# Fitting a Minibinder to the Helices and Strands of YlqD

The site on the YlqD protein posed a problem of mixed chemistry. Nonpolar side chains lay among lysines and glutamates, on a surface built partly from helices and partly from strands. A binder had to cover the oily patches without burying charges or backbone polar groups unpaired.

Target sequence: MQIIKKVLIKQIVTEKSKEKLRNSFNDHKKRLEQECQQLRFEQRKLENKRNMSKQELSQRFQQEIKNRKEKMKLVDFKIEQLDILETGSEITEKEVEALVEVKEGSHWDKIMEESAIVIEDDVVTRIDE

Starting minibinder, 89 residues: AIEEIIDLVMPLFRRVFRKFGPDDDDADDAEDEEFLTNWVITFRRSSGSKGEEVIKKFLKRFLRFLLEFAEDQGDDELVEEIKKLLKAL

Predicted starting complex, target first:
Amino acid sequence: MQIIKKVLIKQIVTEKSKEKLRNSFNDHKKRLEQECQQLRFEQRKLENKRNMSKQELSQRFQQEIKNRKEKMKLVDFKIEQLDILETGSEITEKEVEALVEVKEGSHWDKIMEESAIVIEDDVVTRIDE
Amino acid sequence: AIEEIIDLVMPLFRRVFRKFGPDDDDADDAEDEEFLTNWVITFRRSSGSKGEEVIKKFLKRFLRFLLEFAEDQGDDELVEEIKKLLKAL
Repeated sequence: MQIIKKVLIKQIVTEKSKEKLRNSFNDHKKRLEQECQQLRFEQRKLENKRNMSKQELSQRFQQEIKNRKEKMKLVDFKIEQLDILETGSEITEKEVEALVEVKEGSHWDKIMEESAIVIEDDVVTRIDE
Repeated sequence: AIEEIIDLVMPLFRRVFRKFGPDDDDADDAEDEEFLTNWVITFRRSSGSKGEEVIKKFLKRFLRFLLEFAEDQGDDELVEEIKKLLKAL
């Protein structure tokens, strides 16, 4: 009889994976900056329509821009913390599901133990069954 | 004391960031919370006195980061709470 078991996917921190994370965070920050520019453009476009309150539009767009700028500060914080991540450390990335066979004579404690697949730079380096 | 502060870090993060009201991307906030939680766990699992230094350094940086937003929000009670935690580290 087969049952479904959760398996953790763990990433090993390397200088290569840190650089990949840094680039991803920088890309996210660039997208947030572009969203701020788009919001300012849309604000000017709507303010040129004479049936819209400039005060109400300004407050709405200011809040949306402020939200993006604060998210950019959070991205900056995440980049700053990359130097704290020690190489060789394991970070849980996600969970996946696997099929596990259960027979008469199976050791239940072993079946129920947490399983993990450890990945280093796209290579499976360890499997903890 | 460090373990108590670890338990407070993510609730404090939620208090600071949820005061901006709902934004268009609540899934992005959930991803940030999960990401930071996984880092706290990773730092805590570092062994020995080096592990304690690592988590302490992270907590100081995180609390100073949150303090900046609490001050900008004018939340004096939260500011004093964060300052007390920084002092305990």

All structures and outcomes described here were computed predictions, not laboratory measurements. Each candidate was made from, and compared with, the best design so far, called the baseline. Residues belong to the binder unless identified as the target's.

## Helix 2 and its surroundings

The first candidate carried F35M and N38S, both in helix 2. Phe35 had rested against target Phe25 and Lys78, while Asn38 hydrogen-bonded to the backbone of target Thr92. Set against the starting design, this variant was predicted to be a stronger binder, and it became the baseline. Met35 still touched target Phe25. Ser38 kept the backbone bond, added one to the side chain of target Thr92, and nestled against that residue and target Ile91. The shorter side chain may have fitted the strand more closely, although either mutation could have supplied the gain.

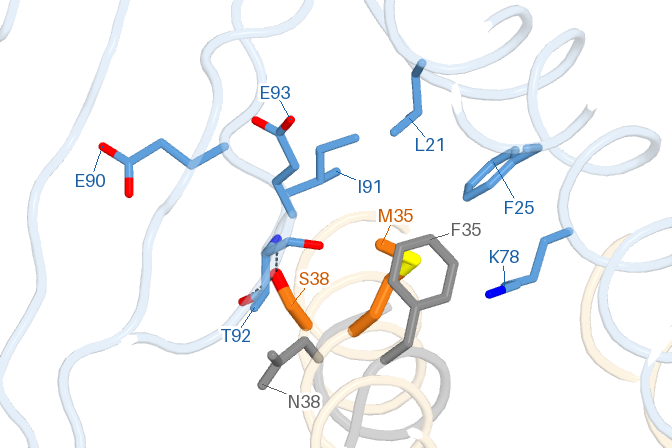
N38S and F35M near target Phe25, Ile91 and Thr92, with old side chains gray, new ones orange and target residues blue. Throughout, dashed lines are the polar contacts of just the one model drawn; the discussion ignores those that don't recur across predictions.

The next candidate combined W39T with R61K in helix 3. Trp39 had contacted target Phe25, Lys78, Gln81, Leu85 and Ile91. Arg61 had hydrogen-bonded to target Glu80 and Gln81 and formed a salt bridge with target Asp83. This sequence was predicted to bind far more loosely and was discarded. It could not be placed reliably on the target. Threonine was probably too small to fill the space left by tryptophan, and lysine offers fewer hydrogen bonds than arginine.

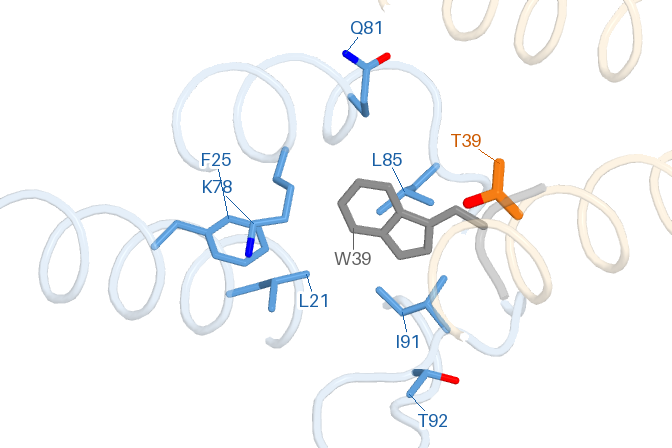
W39T laid onto the baseline's pose, among target Phe25, Lys78, Gln81, Leu85 and Ile91.

D29Y and W39F changed the same tryptophan along with Asp29, a loop residue with no steady partner. As a result, predicted affinity increased, and both mutations were carried forward. Tyr29 reached target Lys71 and Leu74, while Phe39 retained target Lys78, Gln81, Leu85 and Ile91. A single aromatic ring apparently sufficed at position 39, and the tyrosine may have helped by covering more of the target helix.

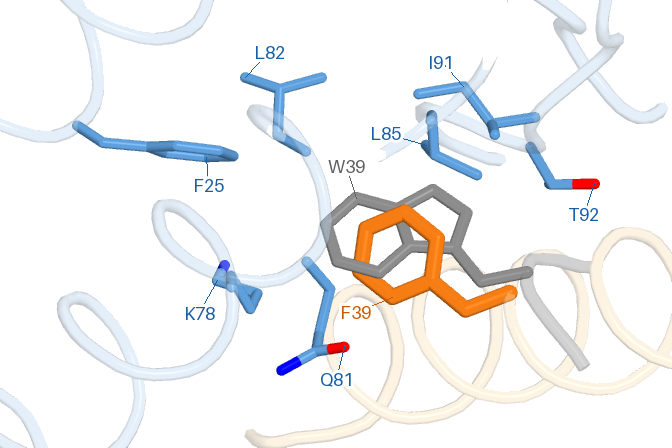
W39F among target Lys78, Gln81, Leu85 and Ile91.

E31H and R61T replaced Glu31, which lay against target Lys94, and Arg61, which now touched target Phe77 and formed a salt bridge with target Glu80. Compared with the baseline, the variant was modelled as a much weaker binder and was rejected. His31 found no steady partner, and Thr61 only grazed target Phe77 and Gln81. Threonine lacks both the reach and the charge of arginine, which plausibly accounted for part of the loss.

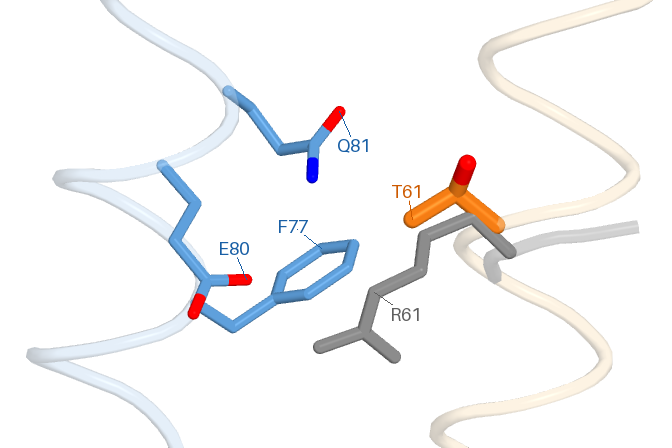
R61T beside target Phe77, Glu80 and Gln81.

D24Q and E34I removed two acids. Asp24, in the loop, had formed a salt bridge with target Arg68, whereas Glu34 in helix 2 sat near the like charge of target Glu95. The sequence was predicted to bind much more loosely, so the baseline stood. No dependable binding arrangement emerged to explain why. Any relief of repulsion may have been outweighed by the lost salt bridge or by placing isoleucine in polar surroundings.

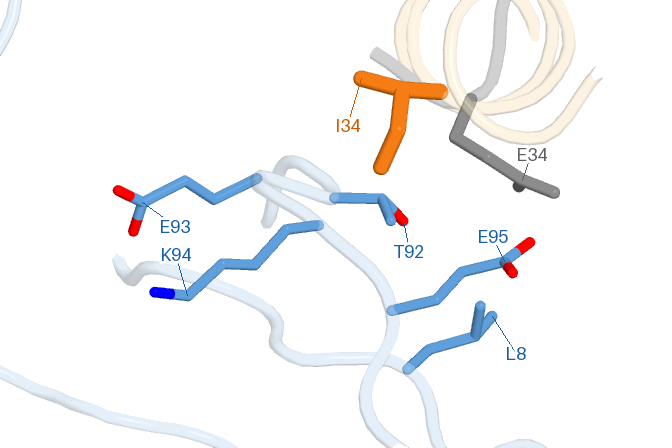
E34I laid onto the baseline's pose, near target Leu8, Thr92, Lys94 and Glu95.

P22A and E31Q altered a loop proline with no regular target contact and the glutamate beside target Lys94. Computed affinity fell sharply, and neither mutation was kept. Ala22 made no steady contact, while Gln31 still touched target Lys94 and gained a hydrogen bond to the backbone of target Glu95. These contacts did not explain the decline. Lost loop rigidity or lost negative charge near the lysine may have contributed.

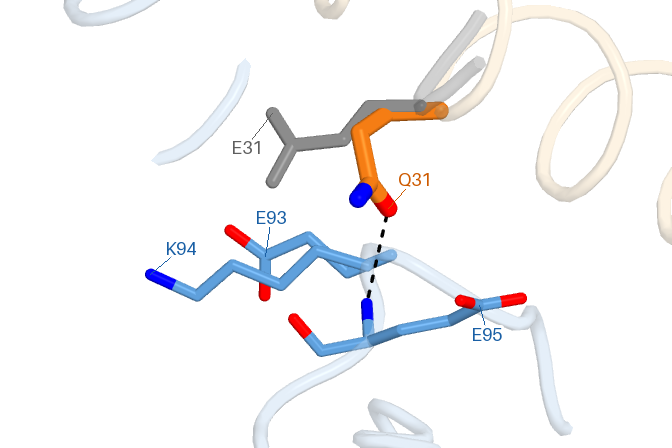
E31Q beside target Glu93, Lys94 and Glu95.

## The contact faces of helices 2 and 3

S38M and F69Y changed one residue in each helix. Ser38 had fitted against target Ile91 and Thr92, bonding to the latter's backbone, and Phe69 had leaned on target Glu70 and Lys73. The variant was predicted to be a far weaker binder than the baseline and was dropped. The binder shifted: Met38 met target Leu85 and Ile91 but lacked the backbone bond, and Tyr69 scarcely reached target Glu70. Methionine may have been too long to sit where serine had.

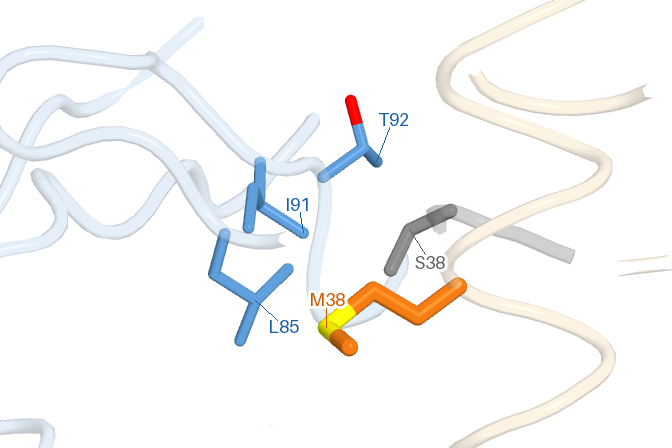
S38M near target Leu85, Ile91 and Thr92.

S38P and F62Y replaced that serine and Phe62, a helix 3 residue in contact with target Phe77. This sequence was expected to bind far more loosely and was set aside. Its position on the target was too uncertain to assign contacts. Proline lacks both a backbone amide hydrogen and a hydroxyl, so it may have distorted helix 2 while removing a hydrogen bond. The effect of the tyrosine could not be separated.

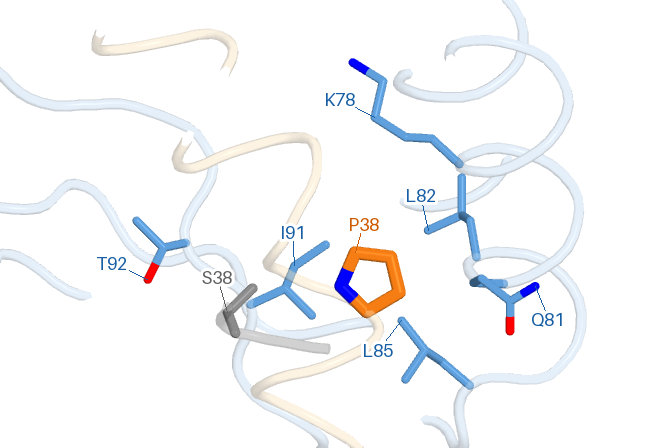
S38P laid onto the baseline's pose, near target Leu85, Ile91 and Thr92.

E68S and F69K changed neighbors in helix 3. Glu68 had formed a salt bridge with target Lys73, while Phe69 covered that lysine and target Glu70. Predicted affinity decreased greatly, leaving the baseline in place. Lys69 paired with target Glu70, but Ser68 had no lasting contact, and the binder moved, separating Phe39 from target Lys78 and Ile91. The new ion pair apparently could not make up for the lost one and the disturbed packing.

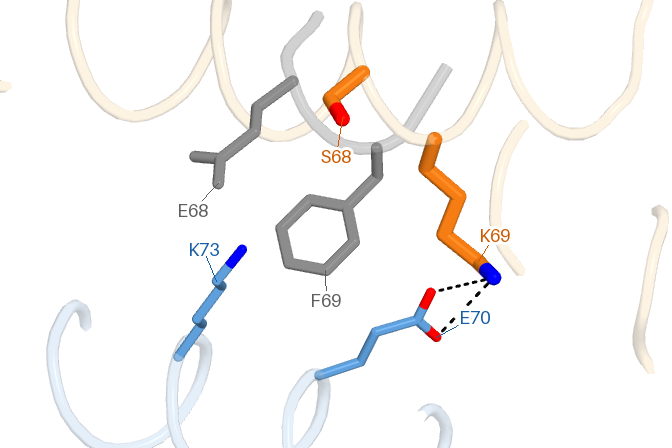
F69K and E68S opposite target Glu70 and Lys73.

F20M and E68D altered a loop residue that only brushed target Asn67 and Glu70, together with the acid paired with target Lys73. The variant was modelled as a roughly equivalent binder, and the baseline was retained. Met20 made no steady contact, while Asp68 preserved the salt bridge. This suggested that position 68 could accept a shorter side chain that kept its charge, and that the ring at position 20 contributed little.

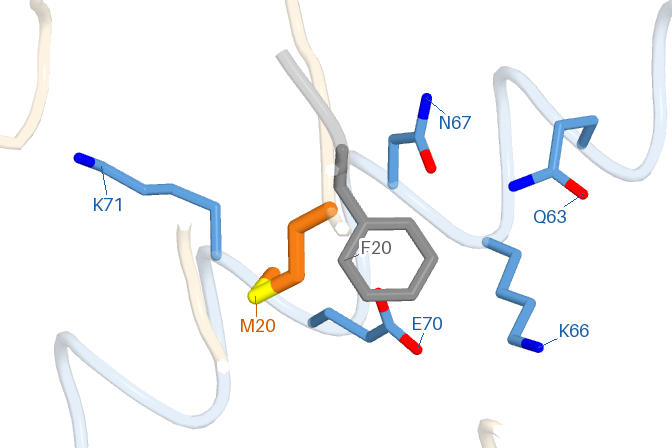
F20M near target Asn67, Glu70 and Lys71.

F43E and E68R placed an acid where Phe43 of helix 2 had met target Gln81, Ile84 and Leu85, and reversed the charge facing target Lys73. The sequence was predicted to bind much more loosely and was not adopted. In the rearranged complex, Glu43 merely skimmed target Ser89 and Arg68 had no stable partner. Both changes were plausibly costly, since a carboxylate is hard to bury against nonpolar side chains and arginine repels lysine.

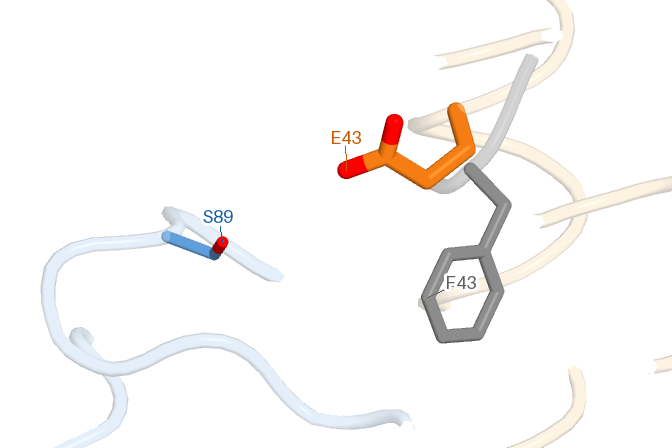
F43E near target Ser89, with the baseline binder laid onto the candidate's pose.

S38Q and R61I replaced the serine bonded to target Thr92 and the arginine spanning target Phe77 and Glu80. With these mutations, computed affinity dropped steeply, and the baseline stayed. No trustworthy placement was obtained. Glutamine may have crowded the strand, as proposed for methionine, and isoleucine could not have maintained the salt bridge to target Glu80.

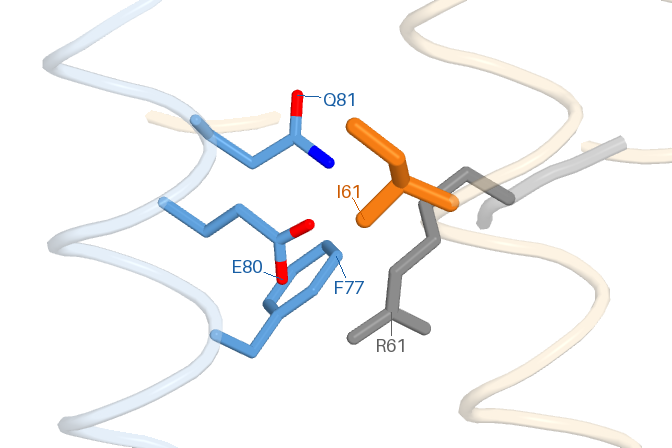
R61I beside target Phe77, Glu80 and Gln81.

F69M and D72A lay toward the end of helix 3. Phe69 had contacted target Glu70 and Lys73, while Asp72 formed a salt bridge with target Lys66 but also sat close to the acidic target Glu70. This variant was predicted to be a stronger binder and became the new baseline. Met69 kept both of the ring's partners, and Ala72 lightly touched target Lys66. Elsewhere, Phe17 in helix 1 reached target Glu70 and Leu74, and Glu31 bonded to the backbone of target Glu95. Relief of repulsion may have outweighed the lost salt bridge, or the flexible methionine may have allowed a closer fit.

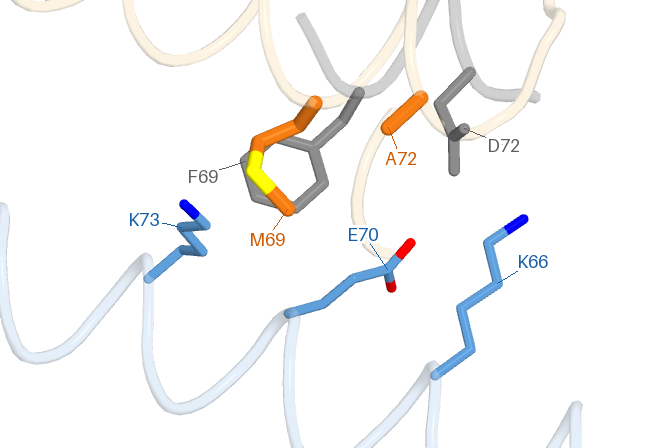
F69M and D72A opposite target Lys66, Glu70 and Lys73.

## Around target Phe77 and the charged strands

E31D and F62W shortened one side chain and enlarged another. Glu31 had lain along target Lys94 and Glu95, and Phe62 against target Phe77. The sequence was predicted to bind more loosely and was not kept. Asp31 retained the backbone bond to target Glu95, and Trp62 stayed on target Phe77 while adding a hydrogen bond to target Gln81. However, Tyr29 lost target Lys71 and Leu74, and Phe17 lost target Glu70. Accommodating the new side chains may have cost packing elsewhere.

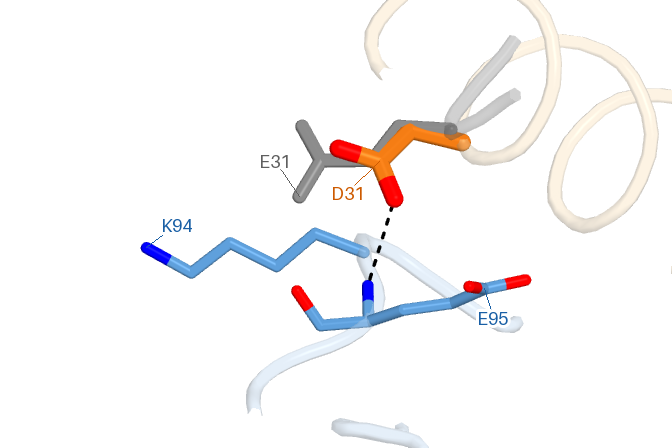
E31D beside target Lys94 and Glu95.

F58Q and F62T removed two rings from helix 3, which had touched target Gln81 and Phe77, respectively. Modelled affinity decreased, and the baseline was unchanged. Gln58 lay against target Ile84 and Thr62 still reached target Phe77, while Glu31 lost its hold on target Glu95. Threonine probably covered less of the target's ring than phenylalanine had, even though the contact survived.

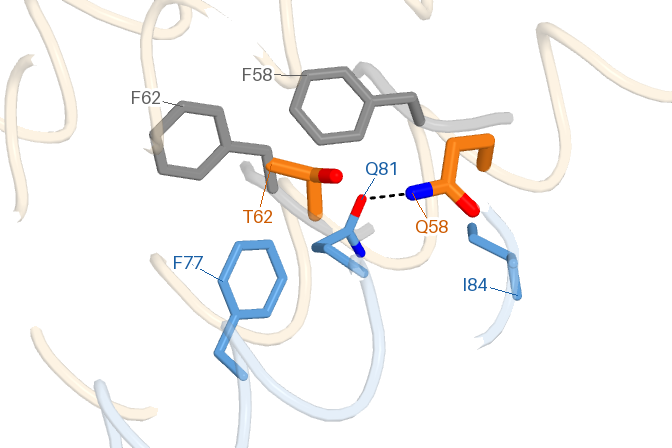
F58Q and F62T near target Phe77, Gln81 and Ile84.

D24Q and F58Q changed Asp24, which had no steady partner in this baseline, and the ring beside target Gln81. The variant was predicted to be a weaker binder and was passed over. Gln24 remained unengaged and Gln58 again met target Ile84, while Tyr29 lost target Lys71 and Leu74. Two declines involving F58Q suggested that the ring helped seat the binder, although neither candidate isolated it.

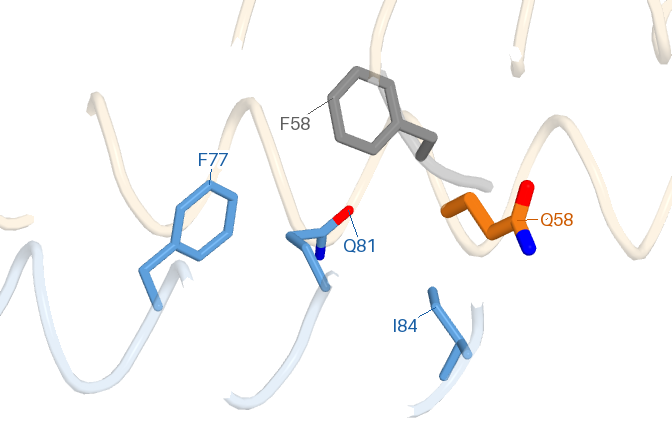
F58Q among target Phe77, Gln81 and Ile84.

E34M was paired with F62T, at the ring facing target Phe77. In this baseline, Glu34 formed a salt bridge with target Lys6 and touched target Leu8, Thr92 and Glu95, despite the nearby charges of target Glu95 and Glu114. The sequence was expected to bind more loosely and was rejected. Met34 rested on target Lys94 and Glu95, and Thr62 remained on target Phe77. The lost salt bridge, the smaller side chain at position 62, or both may have been responsible.

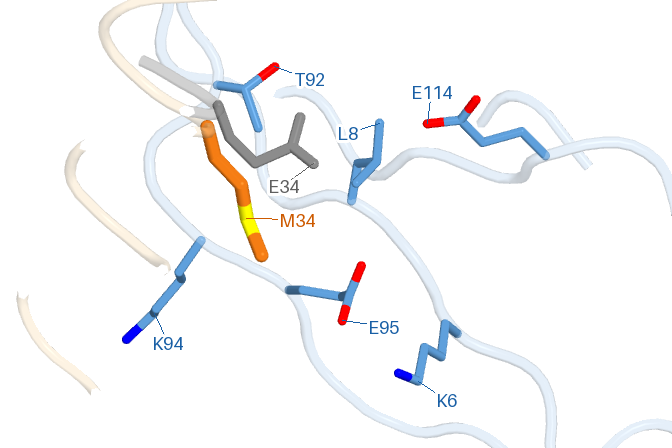
E34M near target Lys6, Leu8, Lys94 and Glu95.

E34I and F62T replaced the same partners of target Lys6 and Phe77. Predicted affinity again decreased, so the baseline stood. Ile34 contacted target Thr92, Lys94 and Glu95, Thr62 touched target Phe77, and Glu31 lost its strand contacts. Neither nonpolar residue at position 34 could pair with the lysine, but the shared F62T mutation could also have explained both results.

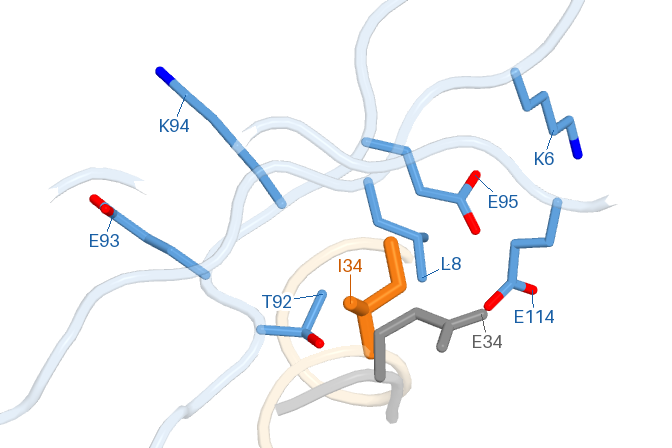
E34I near target Lys6, Thr92, Lys94 and Glu95.

E31Q and R61T neutralized the glutamate along target Lys94 and Glu95 and the arginine beside target Phe77 and Glu80. Set against the baseline, this variant was predicted to be a far weaker binder and was discarded. Gln31 kept only target Lys94, Thr61 made glancing contact with target Phe77 and Gln81, and Glu34 lost its salt bridge to target Lys6. Weakened polar interactions at both the helix and the strands probably contributed, consistent with the earlier candidates that changed these positions.

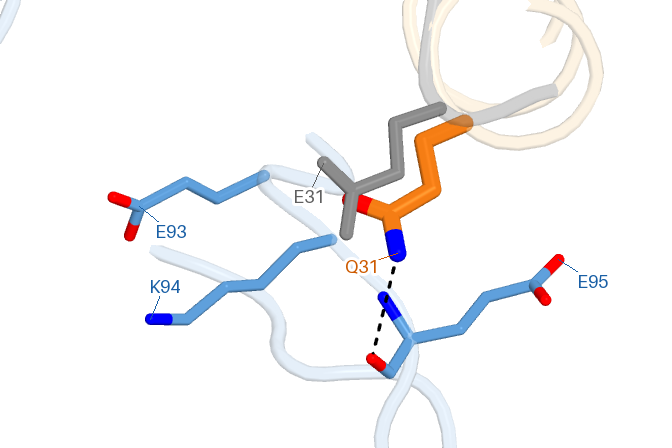
E31Q alongside target Glu93, Lys94 and Glu95.

## The interface as a whole

The best design overall was the candidate that added F69M and D72A to F35M, N38S, D29Y and W39F. It was predicted to bind far more strongly than the starting design, and its interface was modelled with confidence.

Final sequence: AIEEIIDLVMPLFRRVFRKFGPDDDDADYAEDEEMLTSFVITFRRSSGSKGEEVIKKFLKRFLRFLLEMAEAQGDDELVEEIKKLLKAL

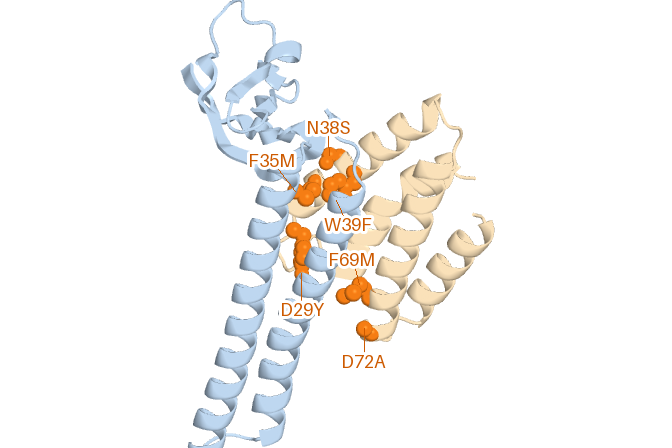
The final complex, with the target pale blue, the binder pale orange and side chains that differ from the start shown as orange spheres.

Because mutations always came in pairs, the preferences at individual positions remained inferences. At the center, the predictions favored broad nonpolar coverage. Phe39 and Phe43 lay over the patch formed by target Ile84, Leu85 and Ile91, with Met35 reaching target Phe25 and Phe58 beside target Gln81. Leu36, Phe62 and Phe65 surrounded target Phe77, while Phe13, Phe17 and Tyr29 gathered around target Leu74.

Around this core, the predictions favored a small hydrogen-bonding residue at position 38, facing target Thr92, and glutamates at 31 and 34 along the strands. In helix 3 they favored arginine at 61 for target Glu80, either acid at 68 for target Lys73, a flexible nonpolar residue at 69 and a small neutral one at 72, near target Glu70.

The changes to avoid, judging by the same predictions, were long side chains or proline at 38, polar nonaromatic replacements for the rings at 39, 43, 58 and 62, larger aromatics at 62, tyrosine or lysine at 69, and loss of the charges at 31, 34, 61 and 68.